# Designing a minibinder against mannose-6-phosphate isomerase

The target is a mannose-6-phosphate isomerase of the cupin superfamily, and the binder is an 84-residue miniprotein.

Target sequence: MNIQVVNFEEKFAMISELHSYKVIAQMNDCHFKLVRMKREFIWHSHPETDEVFMIIDGSMQIDLRDRTLTLKQGEMVVIPKGIEHKPSSREECKILLIEPAGTINTGNAGGNLTDVELEWI

Starting binder: QPNKPEEEYTPEEKKAALKENFGWMAEALDKGYGSEAAFYAMLIFAYGGTPDQIIDFAKKEAESANLKEREYYQKFIEAIEALR

Backbone model:
């Protein structure tokens, strides 16, 4: 059994590209993923899975159809399955995502170019 | 006020978003950031762009790129061609 402490600063230093998702841990069937994001994502939803957004550094907005959520460092939200959302940030934001393994980051909007095989770091 | 989806953007909004995303895609490709470039390509599709537009743009950008950067552009062009 290999029990490893994850340091977020060290793991983010290993990620150079924006919008590149890296798995850093797994608990049961859920992956913990790090990503650096900037600018806007596409509107999407995850029909079968809930998704946690947790802000490690910076801030971001998540547009819902009826309102906009603002998240800053140290805050988190759970986006329930089926809820359409569009994340965005003016400046770079470092995010921890938690969701079941196999969840496609673009959800039902899907792109043939999105990474379907996630790298562990 | 409700947040509108990309398909409800005006032609002017789409044109501006396309221009931005093409620029960001080229910057990512210059650095060899293939996953980031692919993300911008996905947004270009969402704003009404086509694989042929991305391919034509990338070929033009590659003409002024150095030898290493041209490899990044060529790999990306091949990936986009596979979508057609």
């Amino acid at each position: 059994m290999n029990i490893q402490v994850v340091n977020f600063e060290e793991k983010f230093a290993m990620i150079s590209e924006l919008h590149s998702y890296k798995v850093i841990a797994q608990m049961n069937d859920c992956h913990f993923k790090l990503v650096r994001m900037k600018r806007e994502f596409i509107w999407h939803s995850h029909p079968e899975t809930d998704e946690v957004f947790m802000i490690i550094d910076g801030s971001m907005q998540i547009d819902l159809r009826d309102r906009t959520l603002t998240l800053k460092q140290g805050e988190m939200v759970v986006i329930p399955k089926g809820i359409e959302h569009k994340p965005s940030s003016r400046e770079e934001c470092k995010i921890l995502l938690i969701e079941p393994a196999g969840t496609i980051n673009t959800g039902n909007a899907g792109g043939n170019l999105t990474d379907v095989e996630l790298e562990w770091i | 006020q409700p947040n509108k989806p990309e398909e409800e953007y005006t032609p002017e909004e789409k044109k501006a978003a396309l221009k931005e995303n093409f620029g960001w895609m080229a910057e990512a490709l210059d650095k060899g950031y293939g996953s980031e470039a692919a993300f911008y390509a996905m947004l270009i599709f969402a704003y009404g762009g086509t694989p042929d537009q991305i391919i034509d743009f990338a070929k033009k950008e590659a003409e002024s790129a150095n030898l290493k950067e041209r490899e990044y552009y060529q790999k990306f062009i091949e990936a986009i061609e596979a979508l057609r």

The site consists mostly of loops. The binder's N-terminal loop lies against target Trp43 and the stretch from Asp63 to Thr68. Its second helix runs past target Glu17 to His19 and Arg39 to Ile42, and joins the fourth helix in covering target Leu113.

All structures and binding effects described here come from computation, and none has been measured. Each mutant is compared with the reference, the best design up to that point.

## E36K/A46L

The E36K/A46L change seems to hurt predicted binding badly. In the reference, binder Glu36 hydrogen-bonds to target Glu17 and the Leu18 backbone, while binder Ala46 rests on target Ile42. The mutant cannot be placed reliably, so its contacts offer no explanation.

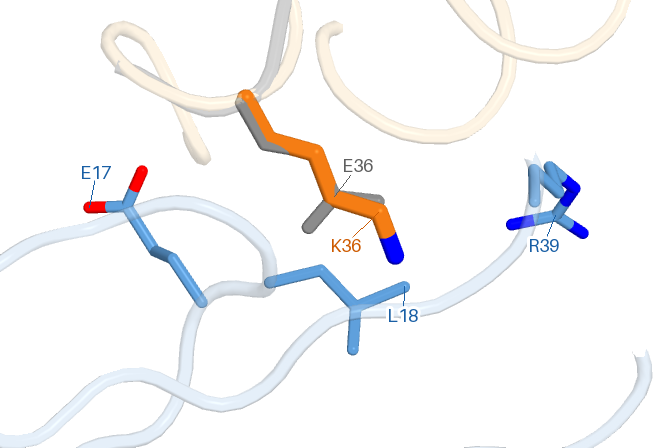
E36K laid onto the reference pose near target Glu17, Leu18 and Arg39, with the old side chain gray, the new one orange and target residues blue. The close-ups each come from a single predicted structure, whose polar contacts are dashed; the text follows the consensus of the predictions, so the two can differ.

## N3T/E36I

Computationally, the binder carrying N3T/E36I binds far less favorably than the reference. Binder Asn3 hydrogen-bonds to target Leu64, Arg65, Arg67 and Thr68, whereas threonine only grazes Arg65. Binder Ile36 lies against target Glu17 and Ser20, but its hydrocarbon side chain cannot bond to the Leu18 backbone. Either loss could matter.

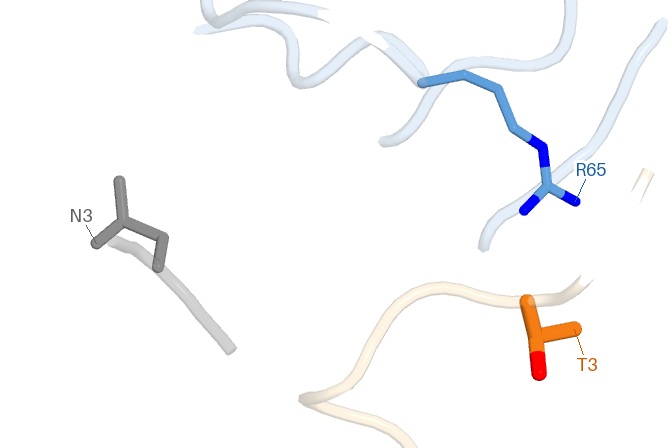
N3T near target Arg65, with the old binder laid onto the new pose.

## K4V/P5V

With K4V/P5V, the binder is predicted to be about as tight as the reference. The backbone hydrogen bond to target Trp43 passes from binder position 4 to 5. Val4 meets target Ile42, and Val5 leaves target Arg65 for Trp43 and Glu84. The pose shifts, apparently trading old contacts for comparable ones, and the reference stays.

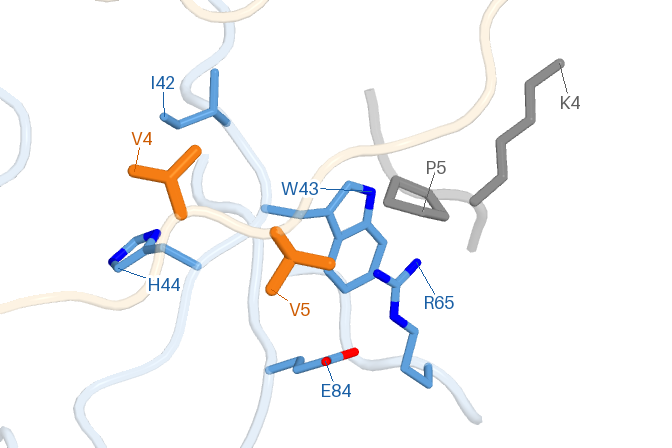
K4V/P5V near target Ile42, Trp43, Arg65 and Glu84, with the old binder laid onto the new pose.

## P5W/E36K

For P5W/E36K, modelled binding worsens sharply. The binder adopts a different pose, with Trp5 on target Glu40 instead of Arg65. Binder Lys36 forms a salt bridge with target Glu17, but loses the Leu18 bond and approaches the like-charged Lys22. An attractive charge pair evidently does not guarantee a better interface.

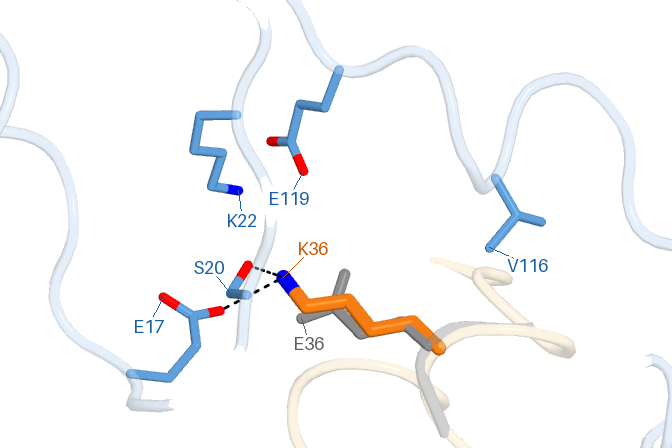
E36K near target Glu17, Ser20 and Lys22, with the old binder laid onto the new pose.

## N3D/E6Y

The N3D/E6Y change seems to weaken predicted binding. Binder Asp3 gives up asparagine's hydrogen bonds and puts a negative charge beside target Asp63. Binder Glu6 bonds to the backbone of target Trp43, whereas tyrosine finds no lasting partner. Repulsion and lost anchoring may both contribute.

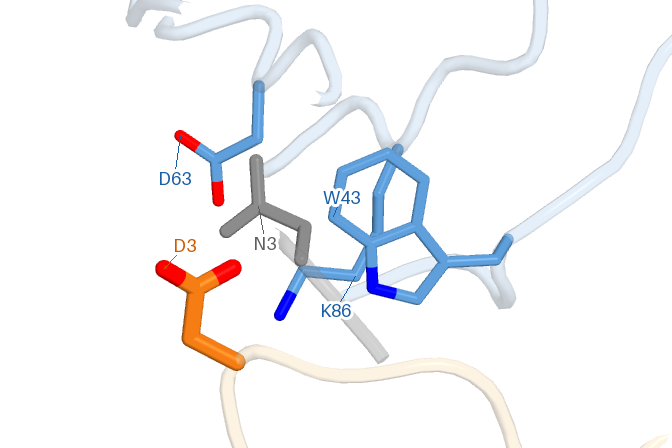
N3D near target Trp43, Asp63 and Lys86, with the old binder laid onto the new pose.

## P5R/M42I/F45L

Computationally, the binder carrying P5R/M42I/F45L compares favorably with the reference. Binder Arg5 stays against target Arg65 despite their like charges, and adds Trp43 packing and a salt bridge to Glu84. At binder position 42, isoleucine exchanges methionine's contact with target Thr106 for the hydrophobic Ile42 and Leu113. Binder Leu45, like phenylalanine before it, only brushes Leu113.

Binder Glu6 and Glu8 also gain salt bridges to target Lys86 and Arg65, respectively. Charge pairing and hydrophobic fit are both plausible causes, and all three replacements enter the reference.

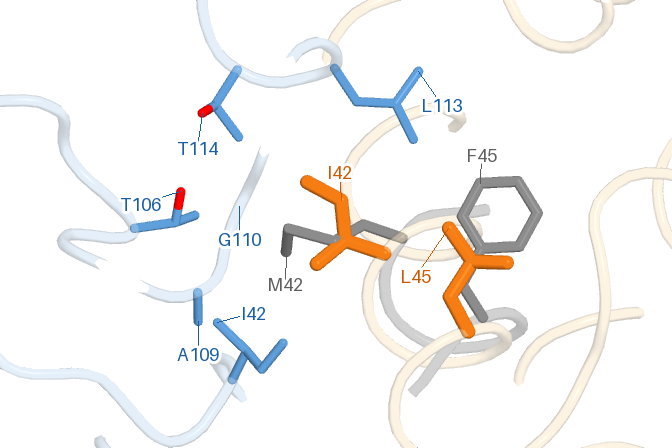
M42I/F45L near target Ile42, Thr106 and Leu113.

## K4V/I42N/L43K

K4V/I42N/L43K gives a looser predicted binder than the reference. Binder Val4 loses the backbone bond to target Trp43 as the pose shifts. Binder Asn42 and Lys43 both leave target Ile42, although the lysine pairs with target Glu40. Polar side chains probably suit this hydrophobic patch poorly.

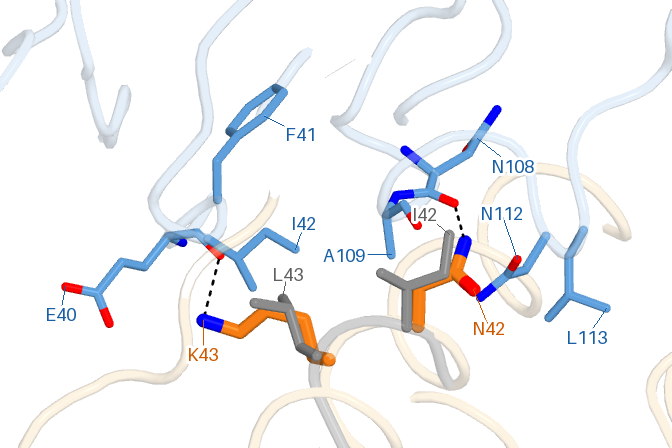
I42N/L43K near target Glu40, Ile42, Asn108 and Leu113.

## A38N/A79K

For A38N/A79K, computed binding improves. Neither binder alanine engages the target much. Asn38 now packs against target Leu113 and hydrogen-bonds to its backbone, while Lys79, with its long aliphatic stem, also reaches Leu113. Binder Ser35 gains a bond to target Asp115. A firmer hold on this loop may explain the gain, and both replacements are kept.

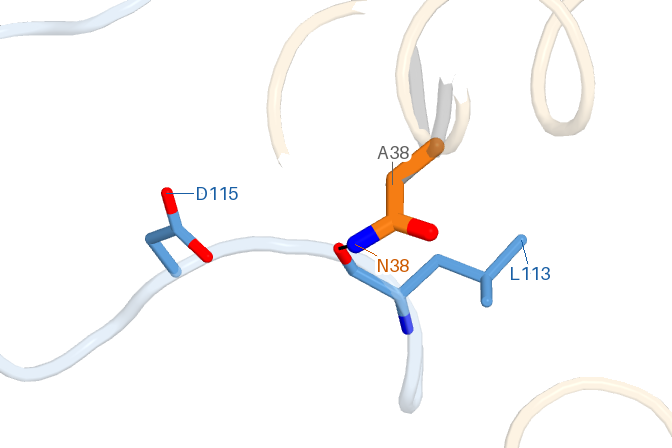
A38N near target Leu113 and Asp115.

## N3S/S35K

The N3S/S35K change seems to do little to predicted binding. Binder Ser3 replaces asparagine's network with hydrogen bonds to target Asp63 and packing on Lys86. Binder Lys35 turns serine's hydrogen bond with target Asp115 into a salt bridge, but binder Asn38 loses its bond to Leu113. Gains and losses may cancel, and neither replacement is adopted here.

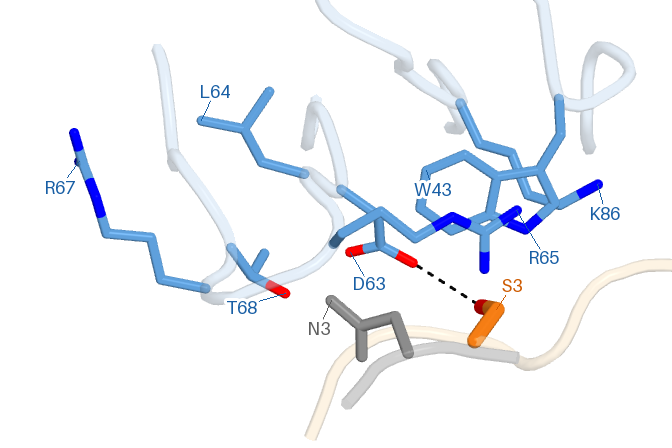
N3S near target Asp63, Arg65, Thr68 and Lys86.

## E6L/I42V

Computationally, the binder carrying E6L/I42V binds much less favorably than the reference. Binder Leu6 keeps neither glutamate's bond to target Trp43 nor its salt bridge to Lys86. The shorter binder Val42 retains target Leu113 but no longer reaches target Ile42. Both polar anchoring and packing appear to suffer.

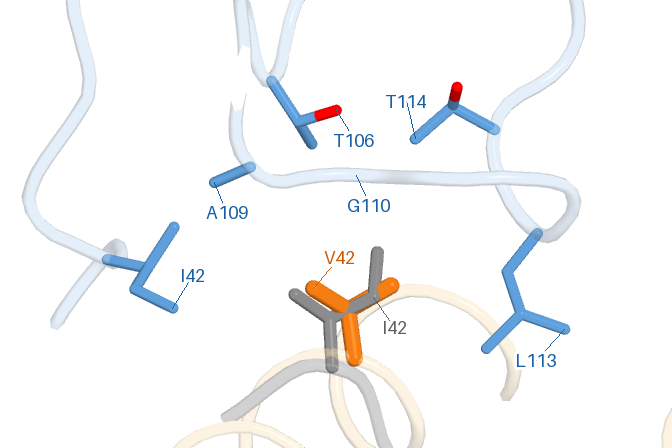
I42V near target Ile42, Gly110 and Leu113.

## S35H/I80V

With S35H/I80V, the binder is expected to be about as tight as the reference, which stays. Binder His35 preserves serine's bonds to target Glu17 and Asp115 and adds packing on Ser20. Binder Val80 largely withdraws from target Leu113, and Asn38 loses its bond there, perhaps offsetting the added packing.

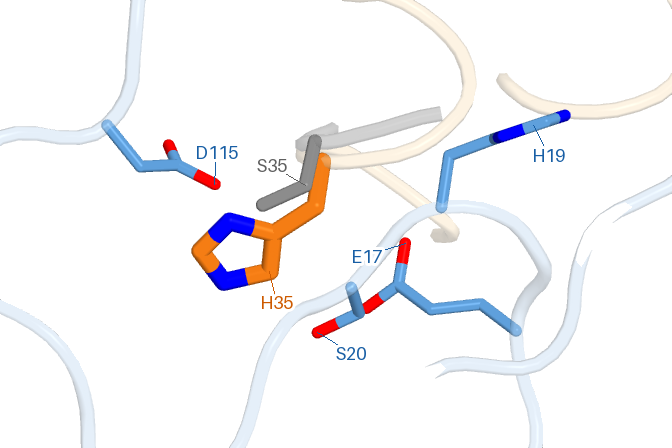
S35H near target Glu17, Ser20 and Asp115.

## E6D/E27K/K79E

For E6D/E27K/K79E, predicted binding worsens. Binder Asp6 keeps the charge but only skims target Trp43 and loses Lys86, suggesting that glutamate's length matters. Binder Glu79 mostly gives up lysine's packing on target Leu113, and binder position 27 loses a marginal contact with target Arg39.

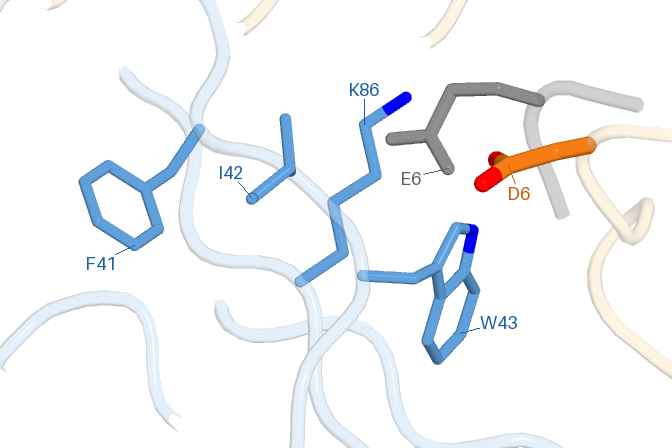
E6D near target Ile42, Trp43 and Lys86.

## E6V/N38S

The E6V/N38S change seems to hurt modelled binding. Binder Val6 cannot make glutamate's bonds to target Trp43 and Lys86, and nearby Asn3 loses contacts too. Binder Ser38, shorter than asparagine, no longer bonds to target Leu113. The two effects cannot be separated.

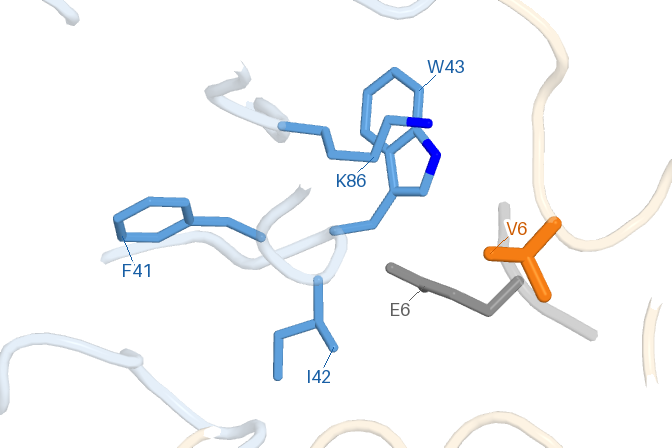
E6V near target Ile42, Trp43 and Lys86.

## K4E/L45Q/K79R

Computationally, the binder carrying K4E/L45Q/K79R compares unfavorably with the reference. Binder Glu4 loses the backbone bond to target Trp43, and binder Arg79 leaves target Leu113 to brush Asp115. Binder Gln45 packs on Leu113 more than leucine does, but apparently not enough to compensate.

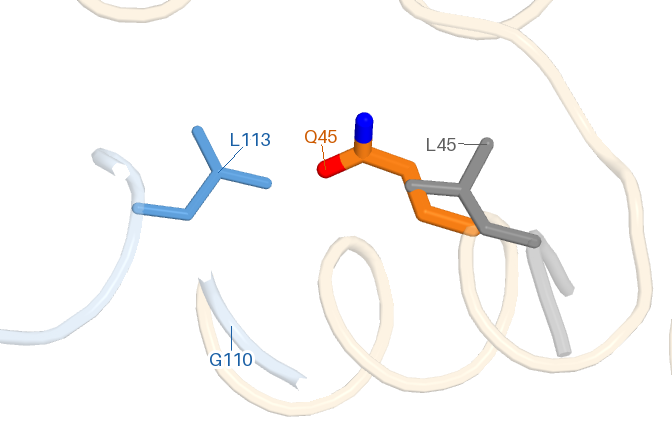
L45Q near target Gly110 and Leu113.

## W24S/S35E

W24S/S35E yields a looser predicted binder than the reference. Binder Ser24 hydrogen-bonds to target Arg39 but lacks tryptophan's broad packing face. Binder Glu35 trades the bond to target Asp115 for one to Ser20 and brings its charge close to Glu17. This acidic pocket probably disfavors another carboxylate.

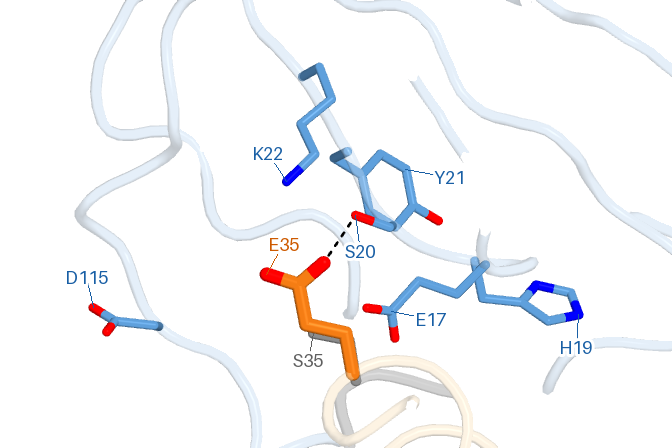
S35E near target Glu17, Ser20 and Asp115.

## R5Y/E8H

For R5Y/E8H, computed binding declines. Binder Tyr5 still packs against target Trp43 and Arg65 but cannot form arginine's salt bridge with Glu84. Binder His8 loses glutamate's pairing with Arg65. Packing alone seems a poor substitute for these charge pairs.

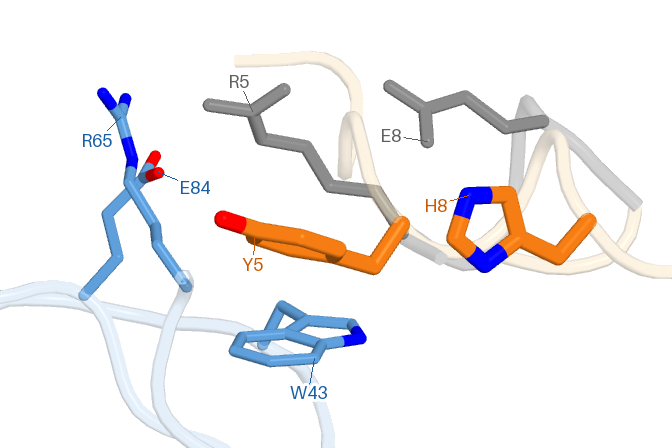
R5Y/E8H near target Trp43, Arg65 and Glu84.

## N3S/L43V

The N3S/L43V change seems to help predicted binding. Binder Ser3 again bonds to target Asp63, and binder Pro2 settles against Asp63 and Arg67. Binder Val43 keeps target Ile42 and exchanges leucine's Glu40 contact for Phe41, a better match for a nonpolar side chain. Since N3S/S35K was neutral, valine may supply the gain, but neither replacement is tested alone. Both join the reference.

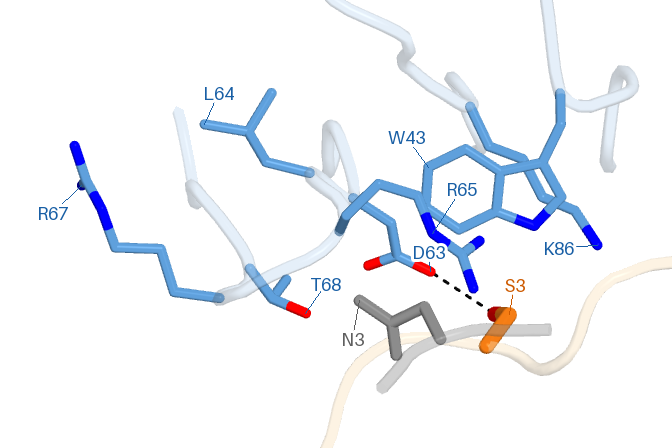
N3S near target Asp63, Arg67 and Lys86.

## E6I/Y33L

Computationally, the binder carrying E6I/Y33L binds far less favorably than the reference. Binder Ile6 loses glutamate's hold on target Ile42, Trp43 and Lys86. Binder Leu33 still touches target Glu17 but loses tyrosine's hydrogen bond to Ser16. Removing polar anchors at both places is the likely cause.

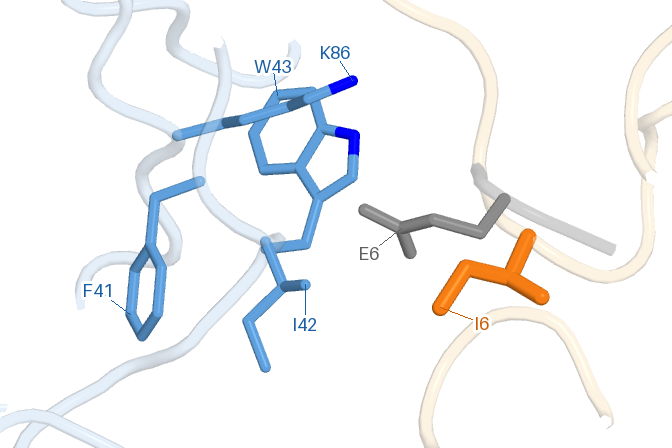
E6I near target Ile42, Trp43 and Lys86.

## The final design

The best design carries N3S/P5R/A38N/M42I/L43V/F45L/A79K. It is predicted to bind far better than the starting binder, with a confidently modelled interface.

Final binder: QPSKREEEYTPEEKKAALKENFGWMAEALDKGYGSEANFYAIVILAYGGTPDQIIDFAKKEAESANLKEREYYQKFIEKIEALR

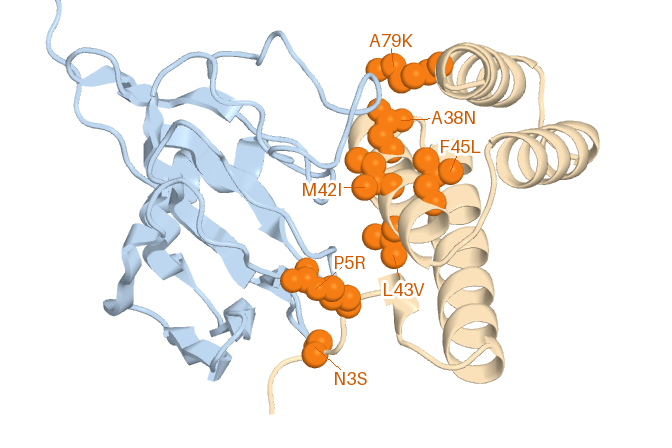
The final complex, with the target pale blue, the binder pale orange and side chains that differ from the start as orange spheres.

## What this target wants from a binder

The predictions favor polar anchors around a hydrophobic center. In the binder's N-terminal loop, these are Ser3 against target Asp63, Arg5 paired with target Glu84, and Glu6 bridging the target's Trp43 backbone and Lys86. At the start of the second helix, binder Glu36 bonds to the target's Leu18 backbone, with Tyr33 nearby on target Ser16. Every mutant replacing Glu6 or Glu36 is predicted to bind worse, although each also carries other replacements.

In the center, the models prefer branched nonpolar side chains, binder Ile42 and Val43, against target Phe41 and Ile42. Target Leu113 is best served by packing from binder positions 42, 79, 80 and 83, with Asn38 bonding to its backbone.

Binder position 35 appears to accept serine, histidine or lysine. The predictions argue against acidic residues there or at position 3, where target carboxylates lie close, against polar residues at 42 and 43, and against shortening Glu6 or making it hydrophobic.